Researcher: The target is a Toprim domain-containing protein from a Candidatus Bathyarchaeota archaeon.

Target sequence: MSLQERLESLMHLLELLAEESDKGLPIIVEGRRDEEALRKLGIRGSVVLSKNFGRSLVDVVDYVQRLGDEAIILVDFDRRGQEWAMNLARNLESAGVTANLQFWREFMHVAGRWVKDVEGIPSFIETLKRKVNRF

Starting nanobody, numbered sequentially like the target: EVQLVESGGGLVQPGGSLRLSCAASGRTSGIFRMGWFRQAPGKGRELVASIGRNINITYYPDSVEGRFTISRDNAKRMVYLQMNSLRAEDTAVYYCAAKSSTSPSDYTVYWGQGTQVTVSS

The two are predicted to dock like this:
């Protein structure tokens, strides 16, 4: 996958994510800096912080469950984030909430070699923009 | 299935301004990025601005940066190109383009018919 193709895929994934968020699907990220990155990129829907201190896995699941029956998981792309994503997904499914991991997998595939978390996506995009001519 | 119609072209003096509009219709739900290209006589088509449907990412080549501004109105399915400080070399046919897809790895590009911009004394 070329740098041009990565930038195009990344922009497209962000647009698809924005569409799901506008439909009301909450996005679960780890911390406030991840949320700030999403807001900078134009994501306007509900964002849930899973790394907010004093909040257990059960608290996150209970809160998300009150928001609806599906949530998008978009946590860190490293090994620890993968373990957290799987644990969160299992607990959401047990509570009757569909755990949407598709965006997390796609972002990790496109950008995971350069970016460890959602917080890093805006700067990675700026780096790619300087290296490619794109539409 | 996506139709794009440009408007707002015309004749303008050097240093002047024009605002181009692009109306999108048809099956627009898959559009994730729109942009403006231009083609001068004897030259290839070049990108002059692009913008995401919902994301806050714009692009401009050096030749127009600071002079051209792309913007969108999603409710009206419109994209605009504000062109300021126009120069003779900006003379071209300007085309609206849209990328549409339902998957991250596959897309179709739709083109409008074009609108002429002429910068001349």
């Amino acid at each position: 996958m070329s740098l041009q193709e990565r930038l195009e895929s990344l922009m497209h994934l962000l647009e698809l994510l924005a569409e799901e968020s506008d439909k009301g699907l909450p996005i679960i990220v780890e911390g406030r800096r991840d949320e700030e990155a999403l807001r900078k990129l134009g994501i306007r829907g509900s964002v849930v912080l899973s790394k907010n201190f004093g909040r257990s896995l059960v608290d996150v699941v209970d809160y998300v469950q009150r928001l609806g029956d599906e949530a998008i998981i978009l946590v860190d792309f490293d090994r620890r984030g993968q373990e957290w994503a799987m644990n969160l997904a299992r607990n959401l499914e047990s509570a009757g909430v569909t755990a949407n991991l598709q965006f997390w997998r796609e972002f990790m595939h496109v950008a995971g070699r350069w970016v460890k978390d959602v917080e890093g996506i805006p700067s990675f995009i700026e780096t790619l923009k300087r290296k490619v001519n794109r539409f | 299935e996506v139709q794009l119609v440009e408007s707002g072209g015309g004749l303008v003096q050097p240093g002047g301004s024009l605002r181009l509009s692009c109306a999108a219709s048809g099956r627009t739900s898959g559009i994730f990025r729109m942009g403006w290209f231009r083609q001068a006589p004897g030259k290839g088509r070049e990108l002059v601005a692009s913008i995401g449907r919902n994301i806050n990412i714009t692009y401009y080549p050096d030749s127009v940066e600071g002079r051209f501004t792309i913007s969108r109105d999603n409710a009206k399915r419109m994209v605009y190109l504000q062109m300021n400080s126009l120069r003779a070399e900006d003379t071209a046919v300007y085309y609206c383009a849209a990328k549409s897809s339902t998957s991250p790895s596959d897309y179709t590009v739709y083109w409008g018919q074009g609108t002429q911009v002429t910068v001349s004394s």

Modeller: All structures and binding outcomes here are computed predictions, not measurements.

Researcher: In which direction do the binder replacements methionine 34 to leucine and asparagine 56 to leucine push predicted binding?

Modeller: Downward, so we keep the starting design. Position 34 in CDR1 only grazes the target's Phe135 either way. In CDR2, Leu56 keeps its contacts with target Leu41 and adds Gly42, but its nonpolar side chain cannot repeat asparagine's hydrogen bond to the Lys40 backbone. That may be the cost, though the replacements aren't separated.

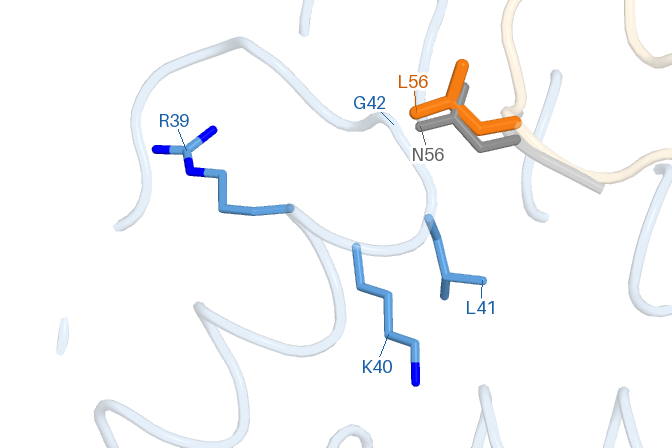
Asparagine 56 to leucine near target Lys40, Leu41 and Gly42, with the old side chain gray, the new one orange and target residues blue. The close-ups each come from a single predicted structure, whose polar contacts are dashed; only those that persist from model to model count as bonds in the text.

Researcher: Sort serine 103 to glycine, in CDR3: stronger binder, weaker binder or no change?

Modeller: A much weaker binder in the prediction, with no reliable placement on the target. Ser103 only brushes target His12, so contacts don't explain it. Glycine may make the loop too flexible.

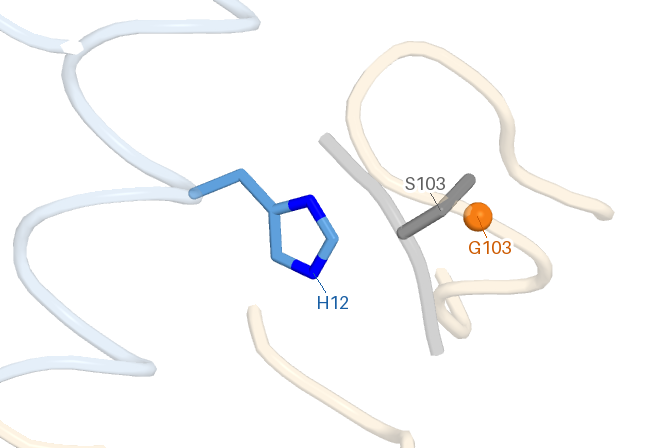
Serine 103 to glycine, overlaid on the earlier pose near target His12.

Researcher: Your verdict on arginine 33 to tyrosine in CDR1: tighter, looser or the same?

Modeller: Looser, as modelled. Both side chains rest against target Met11, but the binder's Ala97 and Lys99 lose their packing and hydrogen bond, respectively, with Phe135, and Asn56 loses its bond to Lys40. The ring may fit less well than arginine's flexible, charged chain.

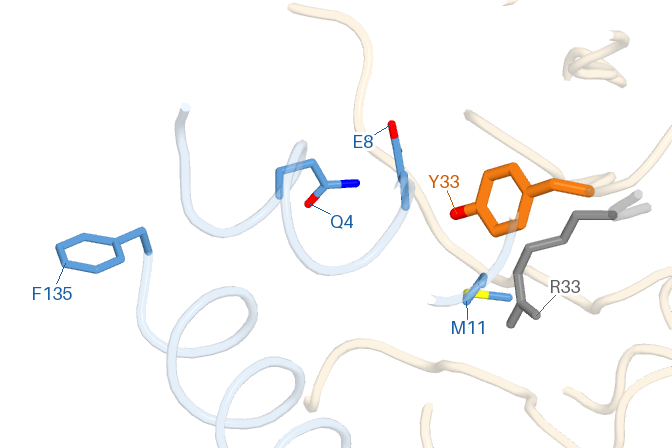
Arginine 33 to tyrosine near target Glu8, Met11 and Phe135.

Researcher: Is the methionine 34 to threonine variant stronger or weaker than the working design?

Modeller: Predicted stronger, and it becomes the working design. Threonine, like methionine, hardly reaches target Phe135. Elsewhere, binder Ile55 gains packing against Ala18, and binder Ser101 a hydrogen bond to His12. The smaller, branched residue may act indirectly by adjusting how the loops sit.

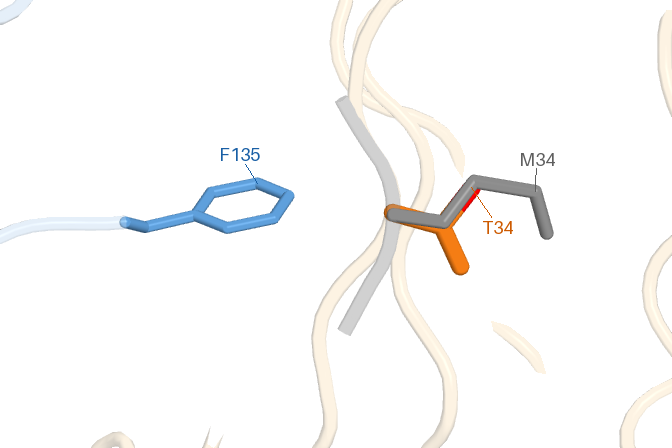
Methionine 34 to threonine near target Phe135.

Researcher: Is arginine 33 to methionine likely to strengthen binding?

Modeller: No, it probably weakens it greatly. Methionine keeps the contact with target Met11 and adds Phe135, while binder Lys99 gains a salt bridge to Glu8 and Ile55 leaves Ala18. Those contacts don't explain such a drop, but as with tyrosine, covering Met11 seems insufficient without arginine's charged tip.

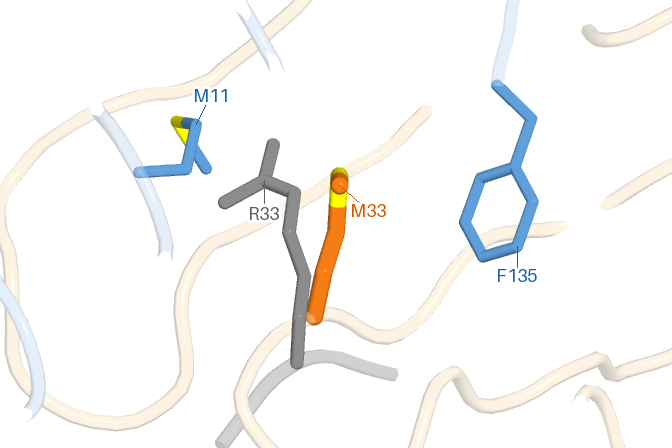
Arginine 33 to methionine near target Met11 and Phe135.

Researcher: Which way does arginine 53 to glycine, in CDR2, move binding?

Modeller: Sharply downward in the prediction, leaving no dependable pose. Arg53 hydrogen-bonds to target Glu15 through its backbone, which glycine also has. Perhaps the side chain helps hold the loop's shape, or its charge suits this acidic stretch of helix.

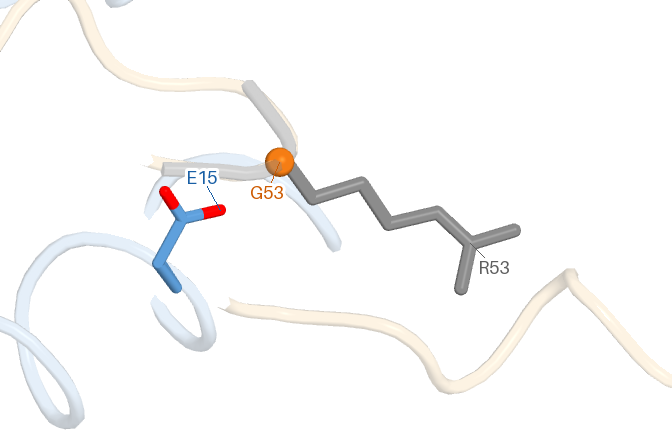
Arginine 53 to glycine near target Glu15.

Researcher: Where does serine 101 to aspartate, in CDR3, fall: stronger, weaker or unchanged?

Modeller: Far weaker, as computed. Aspartate keeps the hydrogen bond to target His12, but binder Ile55 loses its packing against Ala18 and Leu41. A negative charge may be unwelcome by a helix carrying Glu8 and Glu15.

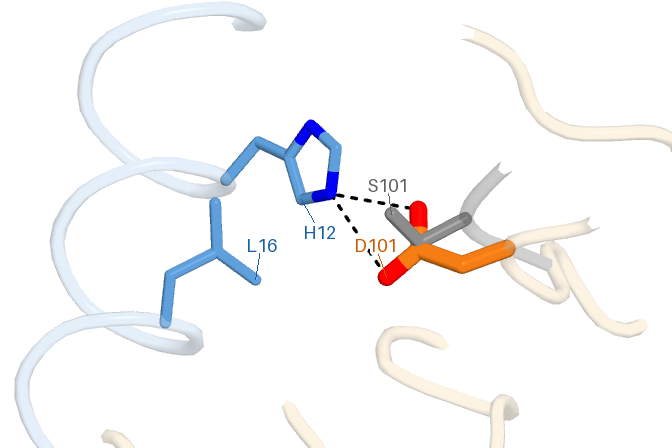
Serine 101 to aspartate near target His12 and Leu16.

Researcher: Tighter, looser or the same for aspartate 106 to glycine, also in CDR3?

Modeller: Tighter in the model, so it joins Thr34 in the working design. Both residues have only a glancing contact with target His12, and binder Ile55 loses Ala18, so contacts don't account for the gain. Shedding a negative charge or freeing the loop's backbone could help.

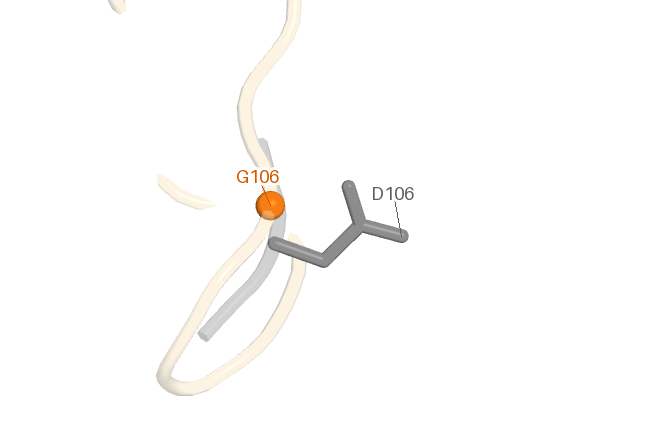
Aspartate 106 to glycine, with no target residue close enough to draw.

Researcher: Does phenylalanine 32 to serine, in CDR1, give a stronger or weaker binder than the working design?

Modeller: A much weaker one, by prediction. The ring lies against target His12 and Glu15, whereas serine scarcely reaches Glu15 and probably leaves that surface uncovered. Binder Leu47 also loses its packing against Arg134, and Tyr107 its hydrogen bond to Glu8, although Lys99 pairs with Glu8.

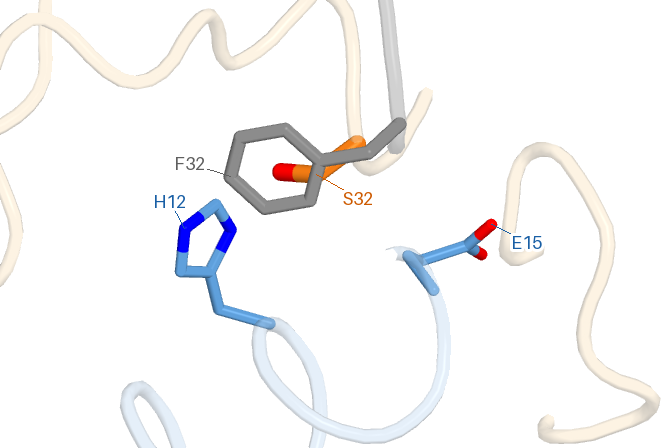
Phenylalanine 32 to serine near target His12 and Glu15.

Researcher: Is glycine 52 to tyrosine, in CDR2, likely to improve binding?

Modeller: No, a large loss is expected. Glycine just skims target Glu15, while tyrosine presses against Met11 and Glu15. But binder Phe32 loses Glu15, and binder Arg33 shifts from Met11 to Arg134 and Phe135. The ring appears to displace its neighbours.

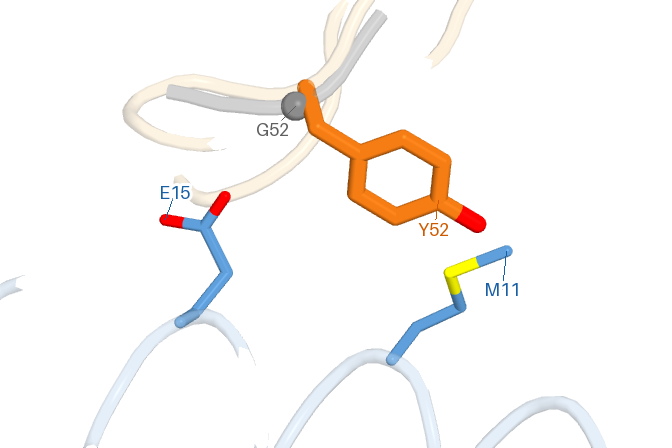
Glycine 52 to tyrosine near target Met11 and Glu15.

Researcher: In which direction does glycine 35 to tyrosine, in CDR1, push binding?

Modeller: Downward, as predicted. Glycine sits just within reach of target Phe135. Tyrosine hydrogen-bonds to Glu8, and binder Lys99 forms a salt bridge there. However, Lys99 and Ala97 lose contacts with Phe135, and Leu47 with Arg134. The added bulk probably crowds the space for the target's C-terminus.

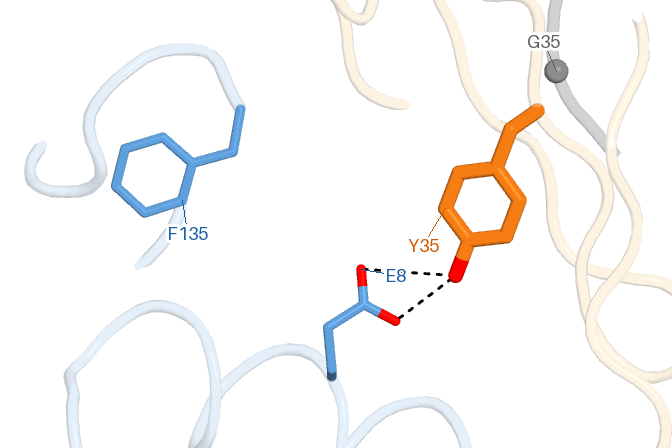
Glycine 35 to tyrosine near target Glu8 and Phe135.

Researcher: Classify serine 50 to aspartate with serine 105 to glycine: stronger, weaker or no change?

Modeller: Much weaker in the model. In CDR2, Asp50 still meets target Phe135 and adds a salt bridge to Arg134, but binder Arg33 now lies close to that same positive charge. Position 105 in CDR3 remains marginal to His12. Repulsion or a looser loop could be responsible; the pair doesn't tell us which.

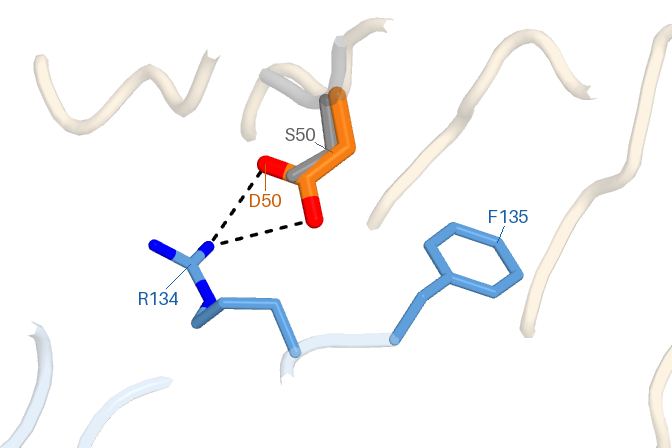
Serine 50 to aspartate near target Arg134 and Phe135.

Researcher: What is the verdict on arginine 33 to leucine with serine 101 to glutamate?

Modeller: Far looser, by prediction. No trustworthy pose emerges, so the fate of their contacts with target Met11 and His12 is unknown. Removing Arg33 and making position 101 acidic each fared poorly before, so both may contribute.

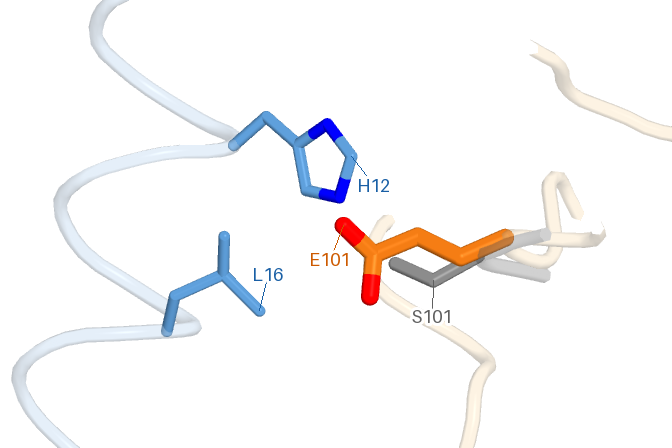
Serine 101 to glutamate, overlaid on the earlier pose near target His12 and Leu16.

Researcher: Is the design with asparagine 54 to arginine and proline 104 to leucine stronger or weaker than the working design?

Modeller: Predicted stronger, and both are carried forward. In CDR2, Arg54 gives up asparagine's side-chain hydrogen bond to target Glu15 but keeps the backbone one, lies along Ala18 and Glu19, and forms a salt bridge with Asp22. In CDR3, proline only brushes target His12 and Leu16. Leu104 makes a backbone hydrogen bond to His12 and nestles against Leu13, Leu16, Gln102, Phe103 and Glu106. Binder Asn56 loses Lys40 and Leu41, while Ile55 and Ile57 gain packing. Charge pairing and nonpolar burial are both plausible benefits, but neither replacement can take sole credit.

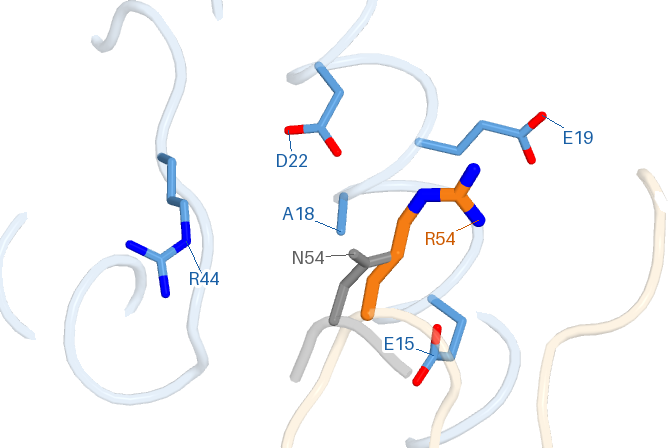
Asparagine 54 to arginine near target Glu15, Ala18, Glu19 and Asp22.

Researcher: Is glycine 52 to tyrosine with valine 109 to glutamate likely to strengthen binding?

Modeller: No, it probably weakens it greatly. Tyr52 again covers target Met11 and Glu15, adding a hydrogen bond to Glu8, but binder Arg33 loses Met11 and Ile55 loses Ala18 and Gly42. In CDR3, Glu109 lacks even valine's faint contact with Phe135. Crowding at 52 fits the earlier result, though glutamate may contribute.

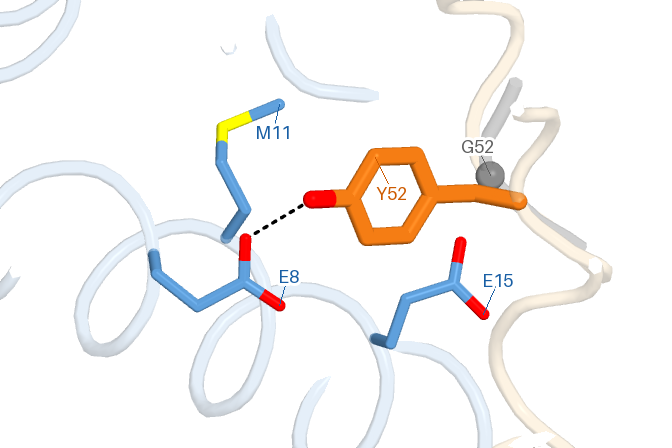
Glycine 52 to tyrosine near target Glu8, Met11 and Glu15.

Researcher: Which design is best overall, and what does this target want?

Modeller: The one carrying Thr34, Arg54, Leu104 and Gly106. It is predicted to bind far better than the start, with a confidently modelled interface.

Final sequence: EVQLVESGGGLVQPGGSLRLSCAASGRTSGIFRTGWFRQAPGKGRELVASIGRRINITYYPDSVEGRFTISRDNAKRMVYLQMNSLRAEDTAVYYCAAKSSTSLSGYTVYWGQGTQVTVSS

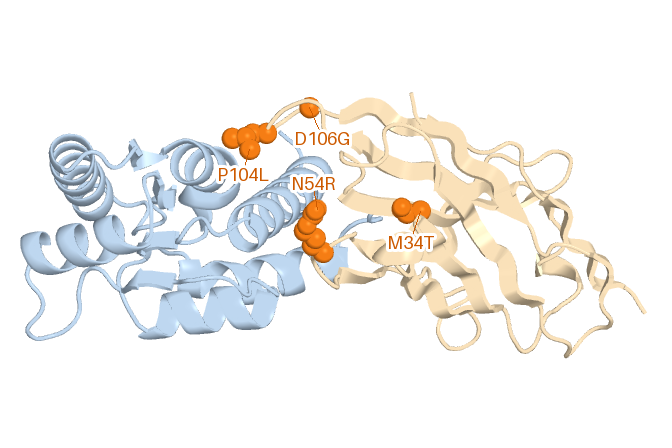
The final complex, with the target pale blue, the binder pale orange and the changed side chains as orange spheres.

Modeller: Along the target's helix, the predictions favor an aromatic residue at binder position 32 against His12 and Glu15, arginine at 33 over Met11, and a small neutral hydrogen-bonding residue at 101 beside His12. The backbone of binder residues 53 to 55 holds Glu15, with nonpolar Ile55 and Ile57 alongside. As a pair, arginine at 54 reaching Asp22 and leucine at 104 in the patch around Leu13, Leu16 and Phe103 are favored.

The target's terminal Phe135 is cradled by binder Phe37, Leu47, Ser50, Ala97 and Lys99, the last also pairing with Glu8. Threonine at 34 and glycine at 106 are preferred despite little direct contact. The predictions argue against bulky rings at 35 or 52, an acid at 101, glycine at 53 or 103, and giving up Phe32 or Arg33.